Side-chain changes in a nanobody against a LysR-type helix-turn-helix protein

Target, an HTH LysR-type domain-containing protein from Pseudomonadota: MASIRIAARVISKGERAFGPGKADLLEHIVAEGSISKAAKAMDMSYSRAWQLVEAMNAAFRKPLVEASTGGRKGGGAVLTRAGEEVLEMFRKMEKRLNEDADAYLAEFEKRLR

Starting nanobody: QVQLVESGGGLVQAGGSLRLSCGASGTGFHIIKMGWYRQASGKQRELVASITKYGIIKYADSVKGRFTISRDNAKNTVYLQMNSLKPEDTAVYYCKAELFIGPPLLEYWGQGTQVTVSS

The two are predicted to dock like this:
Amino acid sequence: MASIRIAARVISKGERAFGPGKADLLEHIVAEGSISKAAKAMDMSYSRAWQLVEAMNAAFRKPLVEASTGGRKGGGAVLTRAGEEVLEMFRKMEKRLNEDADAYLAEFEKRLR
Amino acid sequence: QVQLVESGGGLVQAGGSLRLSCGASGTGFHIIKMGWYRQASGKQRELVASITKYGIIKYADSVKGRFTISRDNAKNTVYLQMNSLKPEDTAVYYCKAELFIGPPLLEYWGQGTQVTVSS
Repeated sequence: MASIRIAARVISKGERAFGPGKADLLEHIVAEGSISKAAKAMDMSYSRAWQLVEAMNAAFRKPLVEASTGGRKGGGAVLTRAGEEVLEMFRKMEKRLNEDADAYLAEFEKRLR
Repeated sequence: QVQLVESGGGLVQAGGSLRLSCGASGTGFHIIKMGWYRQASGKQRELVASITKYGIIKYADSVKGRFTISRDNAKNTVYLQMNSLKPEDTAVYYCKAELFIGPPLLEYWGQGTQVTVSS
């Protein structure tokens, strides 16, 4: 079954400031309450998840994720106000782009094997 | 202020079903995650199921396949469909809502509803 999927990336100063993988990570941080558990849920290494969080927090005027150091109960992580706003805006943009792309699905289906 | 109102608890025989609901009332709030926790007598409160505004769902291993969490965004209501109930599911079930105002997250709890599963 055919479908069209657009992957959008926000580029700033030649760097990928935000994109689908970072958006997915933010959503899993909300679900899990920690970067470690979010990484596990995504089959992503802990080191990679932290790199993505650090990259996001550096790319935006305000940090997107606030993490606490571990203790007896372990560390935690939450989205900041900025993090929620960036994620919501990005998902709204993706939805609109994919809806517009769906107008072309019938033309591709005519030509796909 | 957010108030959580739970309903649907009660006494049921093993193998039976119950549906819990939890409505969040109030204005000017933004709920990012809702969930159900339970506490059996003499035990610690444990997560049963949670659902985020993004649709990511978690279940405790002990309830997977038997319980289903769902959310009605229009009503700010979360439901827990509990099937194939076992005596071990007997507990007070609490609704929890996490609201985003900024770090730290604000947490609100319902008063709890008793679920008793008889043999």

The site lay mainly on the target's helical stretches Glu27 to Glu32 and Arg81 to Glu88. In the starting nanobody, Lys33 of CDR1 hydrogen-bonded to the backbone of target Val30 and Ala31, while Thr52 of CDR2 rested against the same residues. Also in CDR2, Tyr54 lay against target Glu27, Val30 and Leu87, Ile56 met target Glu27, His28 and Ala31, and Lys58 formed a salt bridge with target Glu32. Pro103 of CDR3 touched target Glu66.

Numbering is sequential along each chain and follows no antibody scheme. All structures and outcomes here are unverified predictions from a structural model. Each step applied swaps to the baseline, the best nanobody up to that point.

Following K33E and P103L, the target was predicted to be bound less well than by the baseline. The variant could not be placed reliably. Glutamate cannot donate the hydrogen bonds that binder Lys33 likely gave the target backbone, though replacing the proline beside target Glu66 may also have mattered.

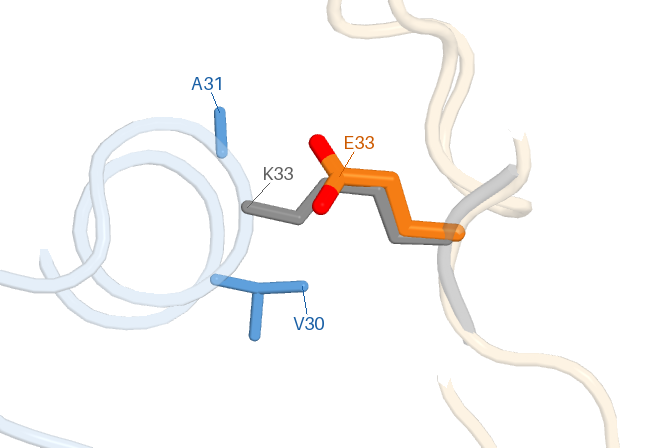
K33E overlaid on the earlier pose near target Val30 and Ala31, with the old side chain gray, the new one orange and target residues blue. Only one of the repeated predictions is pictured each time, with dashes for its possible hydrogen bonds; the text follows the consensus of the predictions, so the two can differ.

Once H30V, K33R and Y54F were introduced, the modelled interaction weakened, and the pose became uncertain. Binder His30 had only grazed target Glu84, but the other swaps altered established contacts, putting a bulkier charged group against the target backbone and removing the tyrosine hydroxyl. Their effects could not be separated.

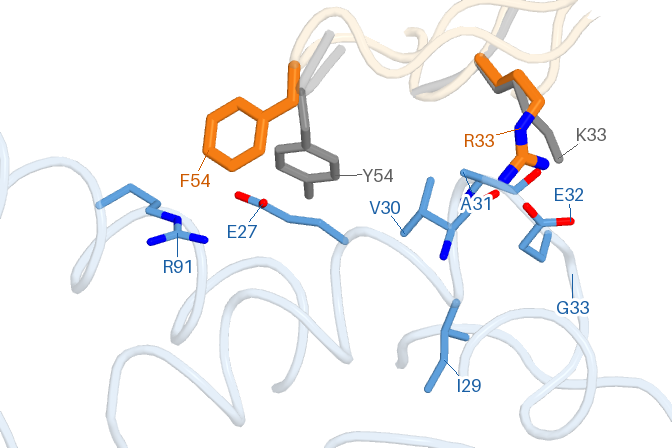
Y54F and K33R overlaid on the earlier pose near target Glu27, Val30 and Ala31.

I32V, T52H and Y54E left the nanobody a weaker predicted binder, again without a dependable pose. Binder Ile32 had made only light contact. Histidine may have crowded target Val30 and Ala31, where threonine had fitted, and glutamate brought a negative charge toward target Glu27 in place of a ring.

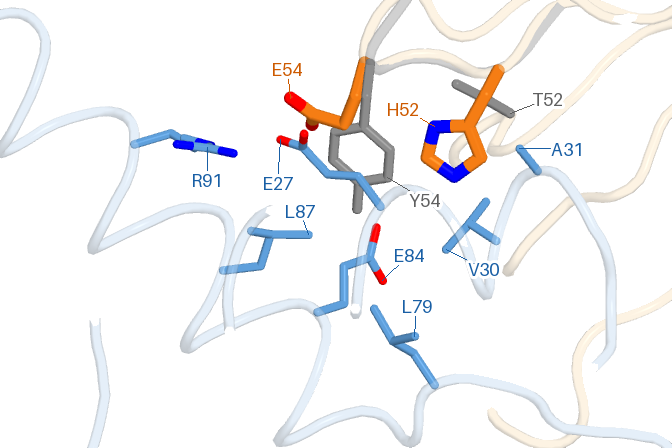
Y54E and T52H overlaid on the earlier pose near target Glu27, Val30, Ala31 and Leu87.

With E98R, P103E and E107D, all in CDR3, predicted engagement improved greatly, and this variant became the baseline. The pose shifted. Binder Glu103 lay loosely near target Lys62 and Arg81, away from the proline's former partner Glu66. Binder Arg98 brushed target Val78, and position 107 stayed out of contact. Elsewhere, binder His30 gained a hydrogen bond and close contact with target Arg81, and binder Lys53 a salt bridge with target Glu88. An acid near basic residues plausibly suited the new pose, but no swap was tested alone.

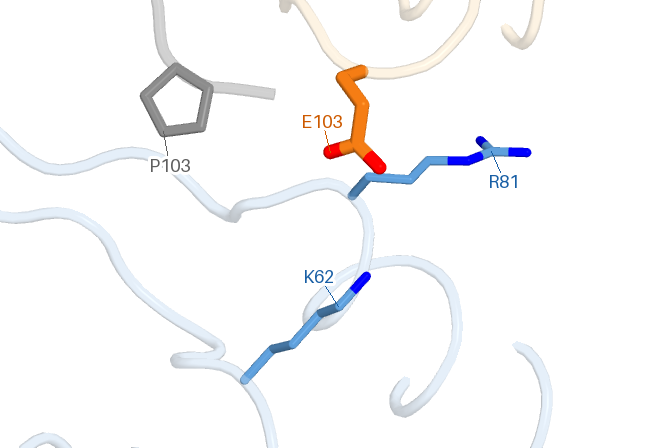
P103E near target Lys62 and Arg81, with the old binder laid onto the new pose.

After R98L and D107E, the target was predicted to be held more tightly, and both swaps were carried forward, returning position 107 to its original glutamate. Neither new side chain touched the target steadily, and the light contact with target Val78 disappeared. However, binder Glu103 now formed a salt bridge with target Lys62, and binder Lys33 settled against target Val30 and Ala31. The benefit therefore seemed indirect.

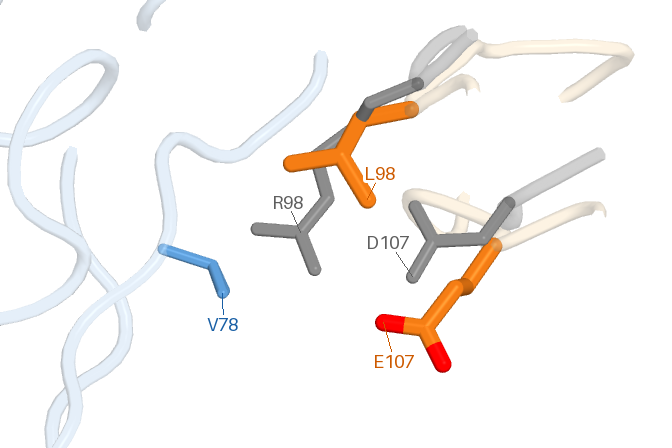
R98L and D107E, shown with target Val78.

When H30N and K53Q were introduced, the computed interaction weakened sharply. Binder Asn30 kept the hydrogen bond that histidine was by then making to target Glu84. Neutral Gln53, however, only skimmed that residue, where lysine had formed salt bridges with target Glu84 and Glu88. Binder Tyr54 also traded target Val30 for Arg91. Losing a positive charge at this acidic patch was a likely cost.

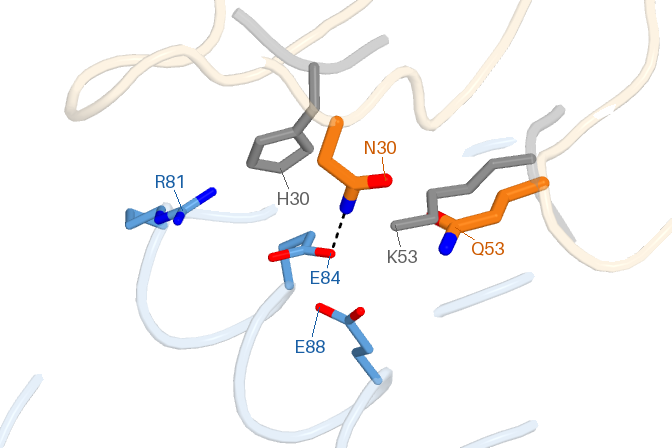
H30N and K53Q near target Arg81, Glu84 and Glu88.

I32P, K33S and K53R made the nanobody a much weaker predicted binder, with no trustworthy placement. Arginine preserved the charge at position 53. Proline, though, may have distorted CDR1 where binder Ile32 had rested on target Val30 and Glu84, and serine was probably too short to reach the backbone as lysine had.

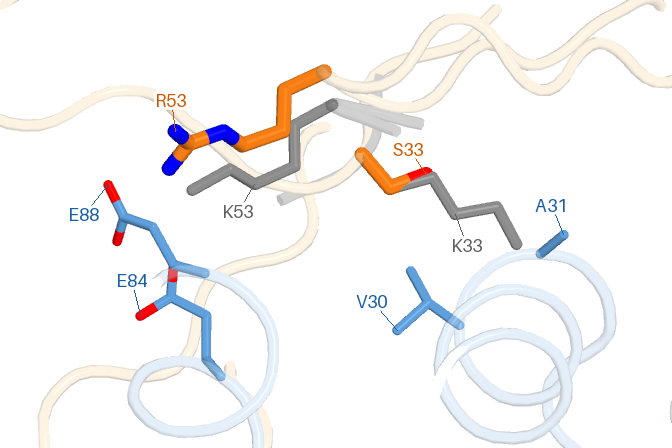
K33S and K53R overlaid on the earlier pose near target Val30, Ala31, Glu84 and Glu88.

H30R and L99G improved predicted engagement and entered the baseline. Where histidine had hydrogen-bonded to target Glu84, binder Arg30 formed salt bridges with both Glu84 and Glu88. This came despite its closeness to the like-charged target Arg81 and the loss of the bridge from binder Lys53 to target Glu88. Arginine's long, positive side chain appeared to suit the acidic patch. Position 99 made no steady contact before or after, although glycine could have helped through the shape of CDR3.

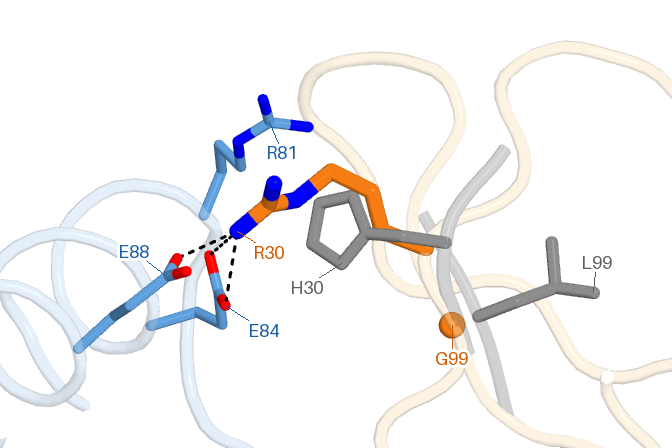
H30R and L99G, shown with target Arg81, Glu84 and Glu88.

Following R30N and Y54F, the target was expected to be bound far less well. Binder Asn30 offered a hydrogen bond to target Glu84 in place of arginine's salt bridges, and binder Phe54 kept target Glu27 and Leu87 but lost Val30. Binder Lys53 regained its bridge to target Glu88, apparently without making up the difference.

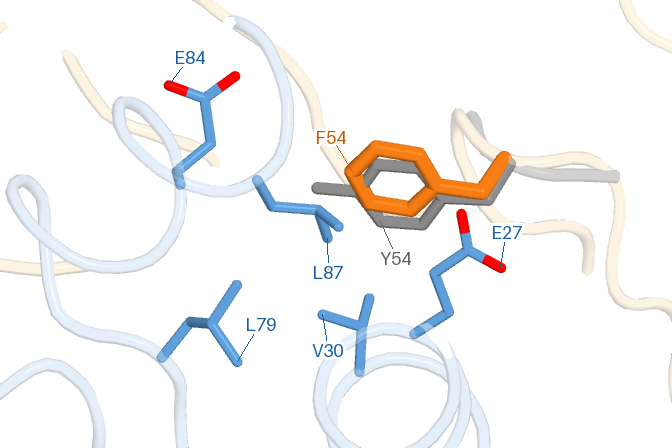
Y54F near target Glu27, Val30 and Leu87.

Once Y54R and G102Y were made, the modelled interaction weakened greatly, and no reliable pose emerged. Arginine was probably a poor substitute for a ring against the nonpolar target Val30 and Leu87. Tyrosine also added bulk to CDR3 where binder Gly102 had just reached target Arg81.

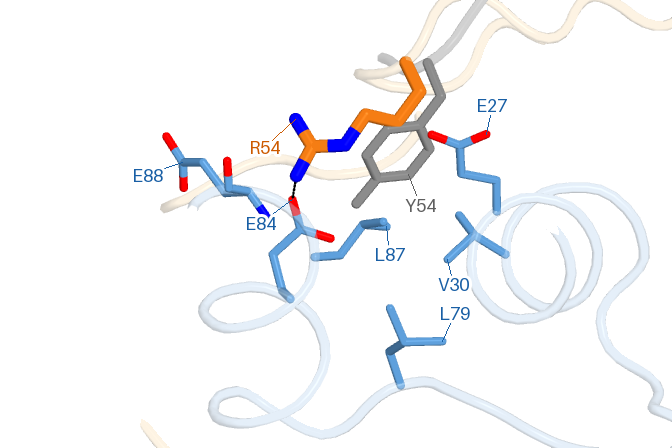
Y54R near target Glu27, Val30 and Leu87.

K33A and Y54K left a far weaker predicted binder whose position was unresolved. Alanine has no side-chain donor for the backbone of target Val30 and Ala31, and lysine lacks tyrosine's flat surface. Both changes fell around target Val30, and either could have been responsible.

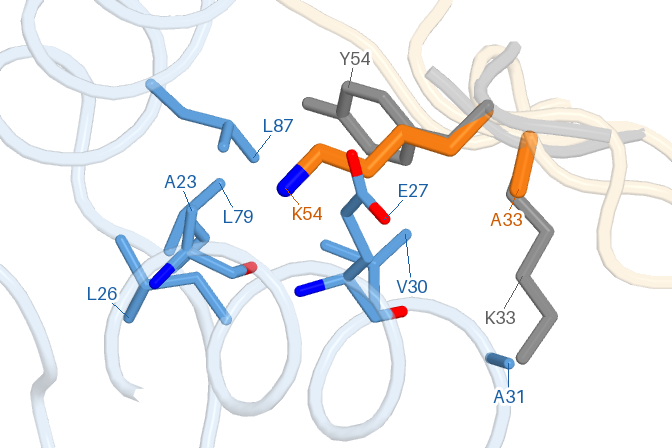
Y54K and K33A overlaid on the earlier pose near target Glu27, Val30, Ala31 and Leu87.

With R30Y and E103D, predicted engagement fell below the baseline. Binder Tyr30 lay against target Glu84 and hydrogen-bonded to it and Glu88, replacing the salt bridges. The shorter Asp103 lost the bridge to target Lys62 and merely grazed target Arg81. Binder Ile32 and Tyr54 gained contacts with target Glu84, and binder Lys53 bridged to target Glu88, but the lost charge pairs seemed to count for more.

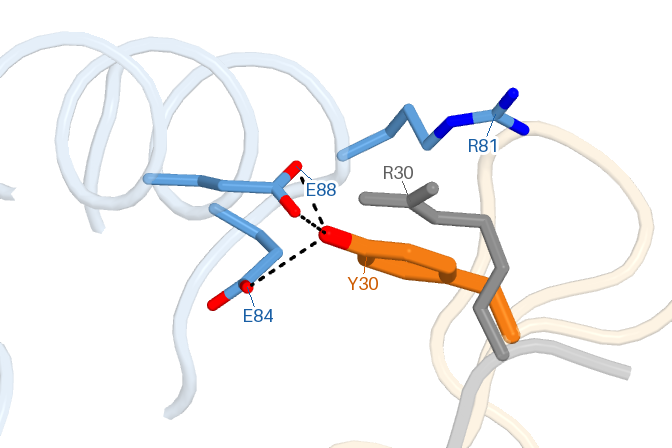
R30Y near target Arg81, Glu84 and Glu88.

After R30K, Y54M and I101L, the target was predicted to be bound much more weakly, and the pose was uncertain. These swaps were fairly conservative: lysine kept the charge facing target Glu84 and Glu88, methionine offered a greasy surface to target Val30 and Leu87, and leucine replaced an isoleucine that scarcely met target Arg81. Shape may have mattered as well as chemical class.

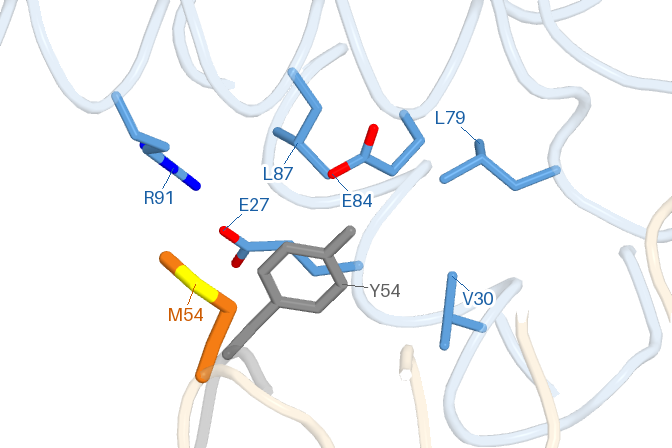
Y54M overlaid on the earlier pose near target Glu27, Val30 and Leu87.

On introducing I32F and Y54N, the computed interaction weakened markedly, leaving no credible placement. Phenylalanine may have been too large where binder Ile32 had met target Val30. Asparagine was probably too small and polar to cover target Val30 and Leu87 as tyrosine had.

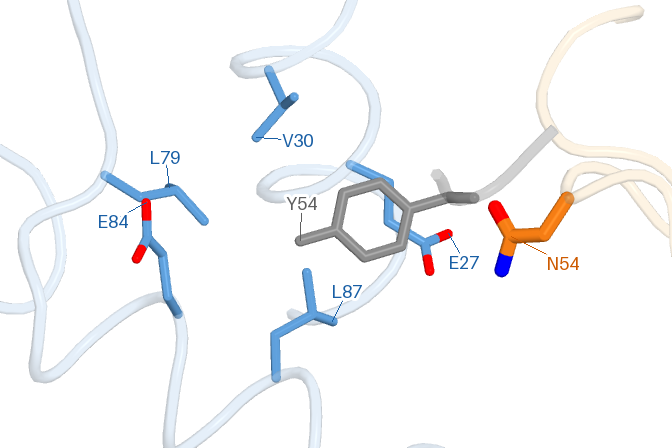
Y54N near target Glu27, Val30 and Leu87.

Y54K, K58Q and I101Q made the nanobody a much poorer predicted binder, also without a settled pose. The ring at position 54 was again gone, and glutamine removed the charge with which binder Lys58 had paired with target Glu32. Binder Ile101 had little direct contact to lose, so the CDR2 swaps were the likelier causes.

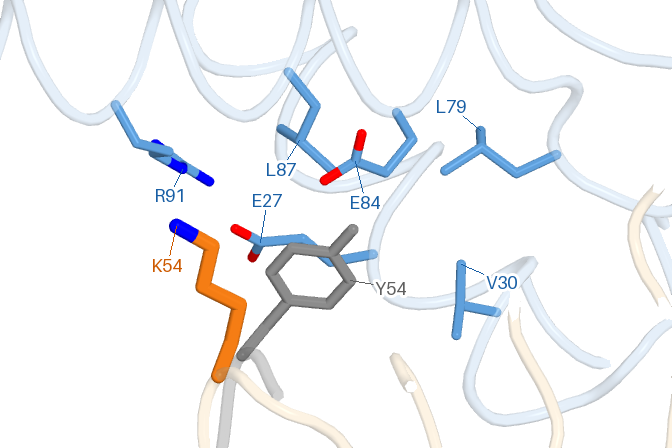
Y54K overlaid on the earlier pose near target Glu27, Val30 and Leu87.

R30F, I101G and G102H greatly reduced predicted engagement. Binder Phe30 leaned on target Glu84 but could form no salt bridge. Binder positions 101 and 102 lost their faint contact with target Arg81, and binder Glu103 parted from target Lys62, suggesting that CDR3 had moved. Binder Lys53 bridged to target Glu88 and Tyr54 hydrogen-bonded to target Glu84, without restoring the result.

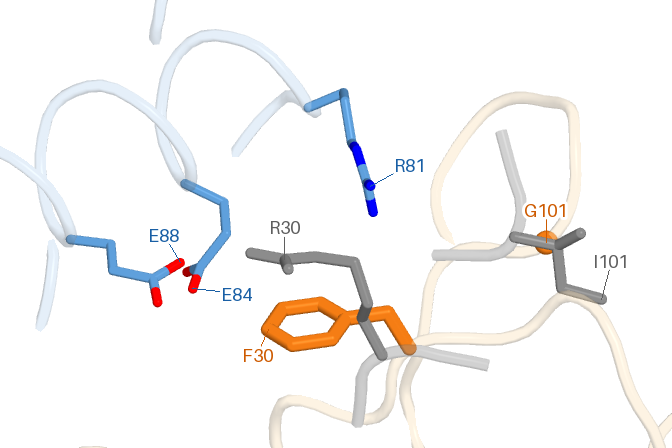
R30F and I101G, shown with target Arg81, Glu84 and Glu88.

Following K33R, L98Y and L106Y, the target was predicted to be bound less well. Binder Arg33 kept the backbone hydrogen bond to target Val30 but lost the one to Ala31, along with lysine's snug fit against Val30. In CDR3, Tyr98 brushed target Val78, Tyr106 made no steady contact, and Glu103 gained contact with target Arg81. Arginine's poorer fit was a plausible, though unisolated, cause.

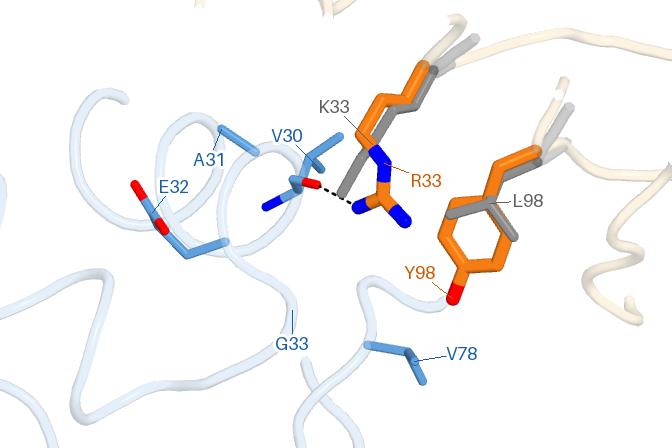
K33R and L98Y, shown with target Val30, Ala31 and Val78.

The best design overall came from the H30R and L99G step and differed from the start by H30R, E98L, L99G and P103E. It was predicted to bind far better than the starting nanobody, with a confidently modelled interface.

Final nanobody: QVQLVESGGGLVQAGGSLRLSCGASGTGFRIIKMGWYRQASGKQRELVASITKYGIIKYADSVKGRFTISRDNAKNTVYLQMNSLKPEDTAVYYCKALGFIGEPLLEYWGQGTQVTVSS

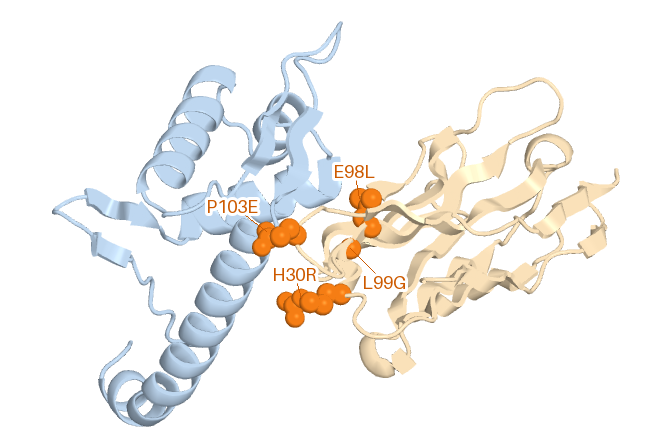
The whole final complex, with the target pale blue, the binder pale orange and side chains that differ from the start as orange spheres.

The predictions favored a close fit around target Val30 and Ala31, flanked by complementary charges. At the center, binder Lys33 supplied backbone hydrogen bonds, the branched Ile32 and Thr52 fitted against the helix, Ile56 covered target Glu27, His28 and Ala31, and the Tyr54 ring spanned target Glu27, Val30 and Leu87. Around them, the model favored arginine at binder position 30 for target Glu84 and Glu88, lysines at 53 and 58 for target Glu84 and Glu32, and glutamate at 103, long enough to reach target Lys62. In CDR3, the unchanged Phe100 lay against target Thr80, Arg81 and Glu84, and Leu105 against target Val78.

The predictions argued against neutralizing those charges, shortening Glu103, or replacing binder Ile32, Lys33 or Tyr54, even with similar residues. Because every step combined swaps, these preferences remain inferences about individual positions.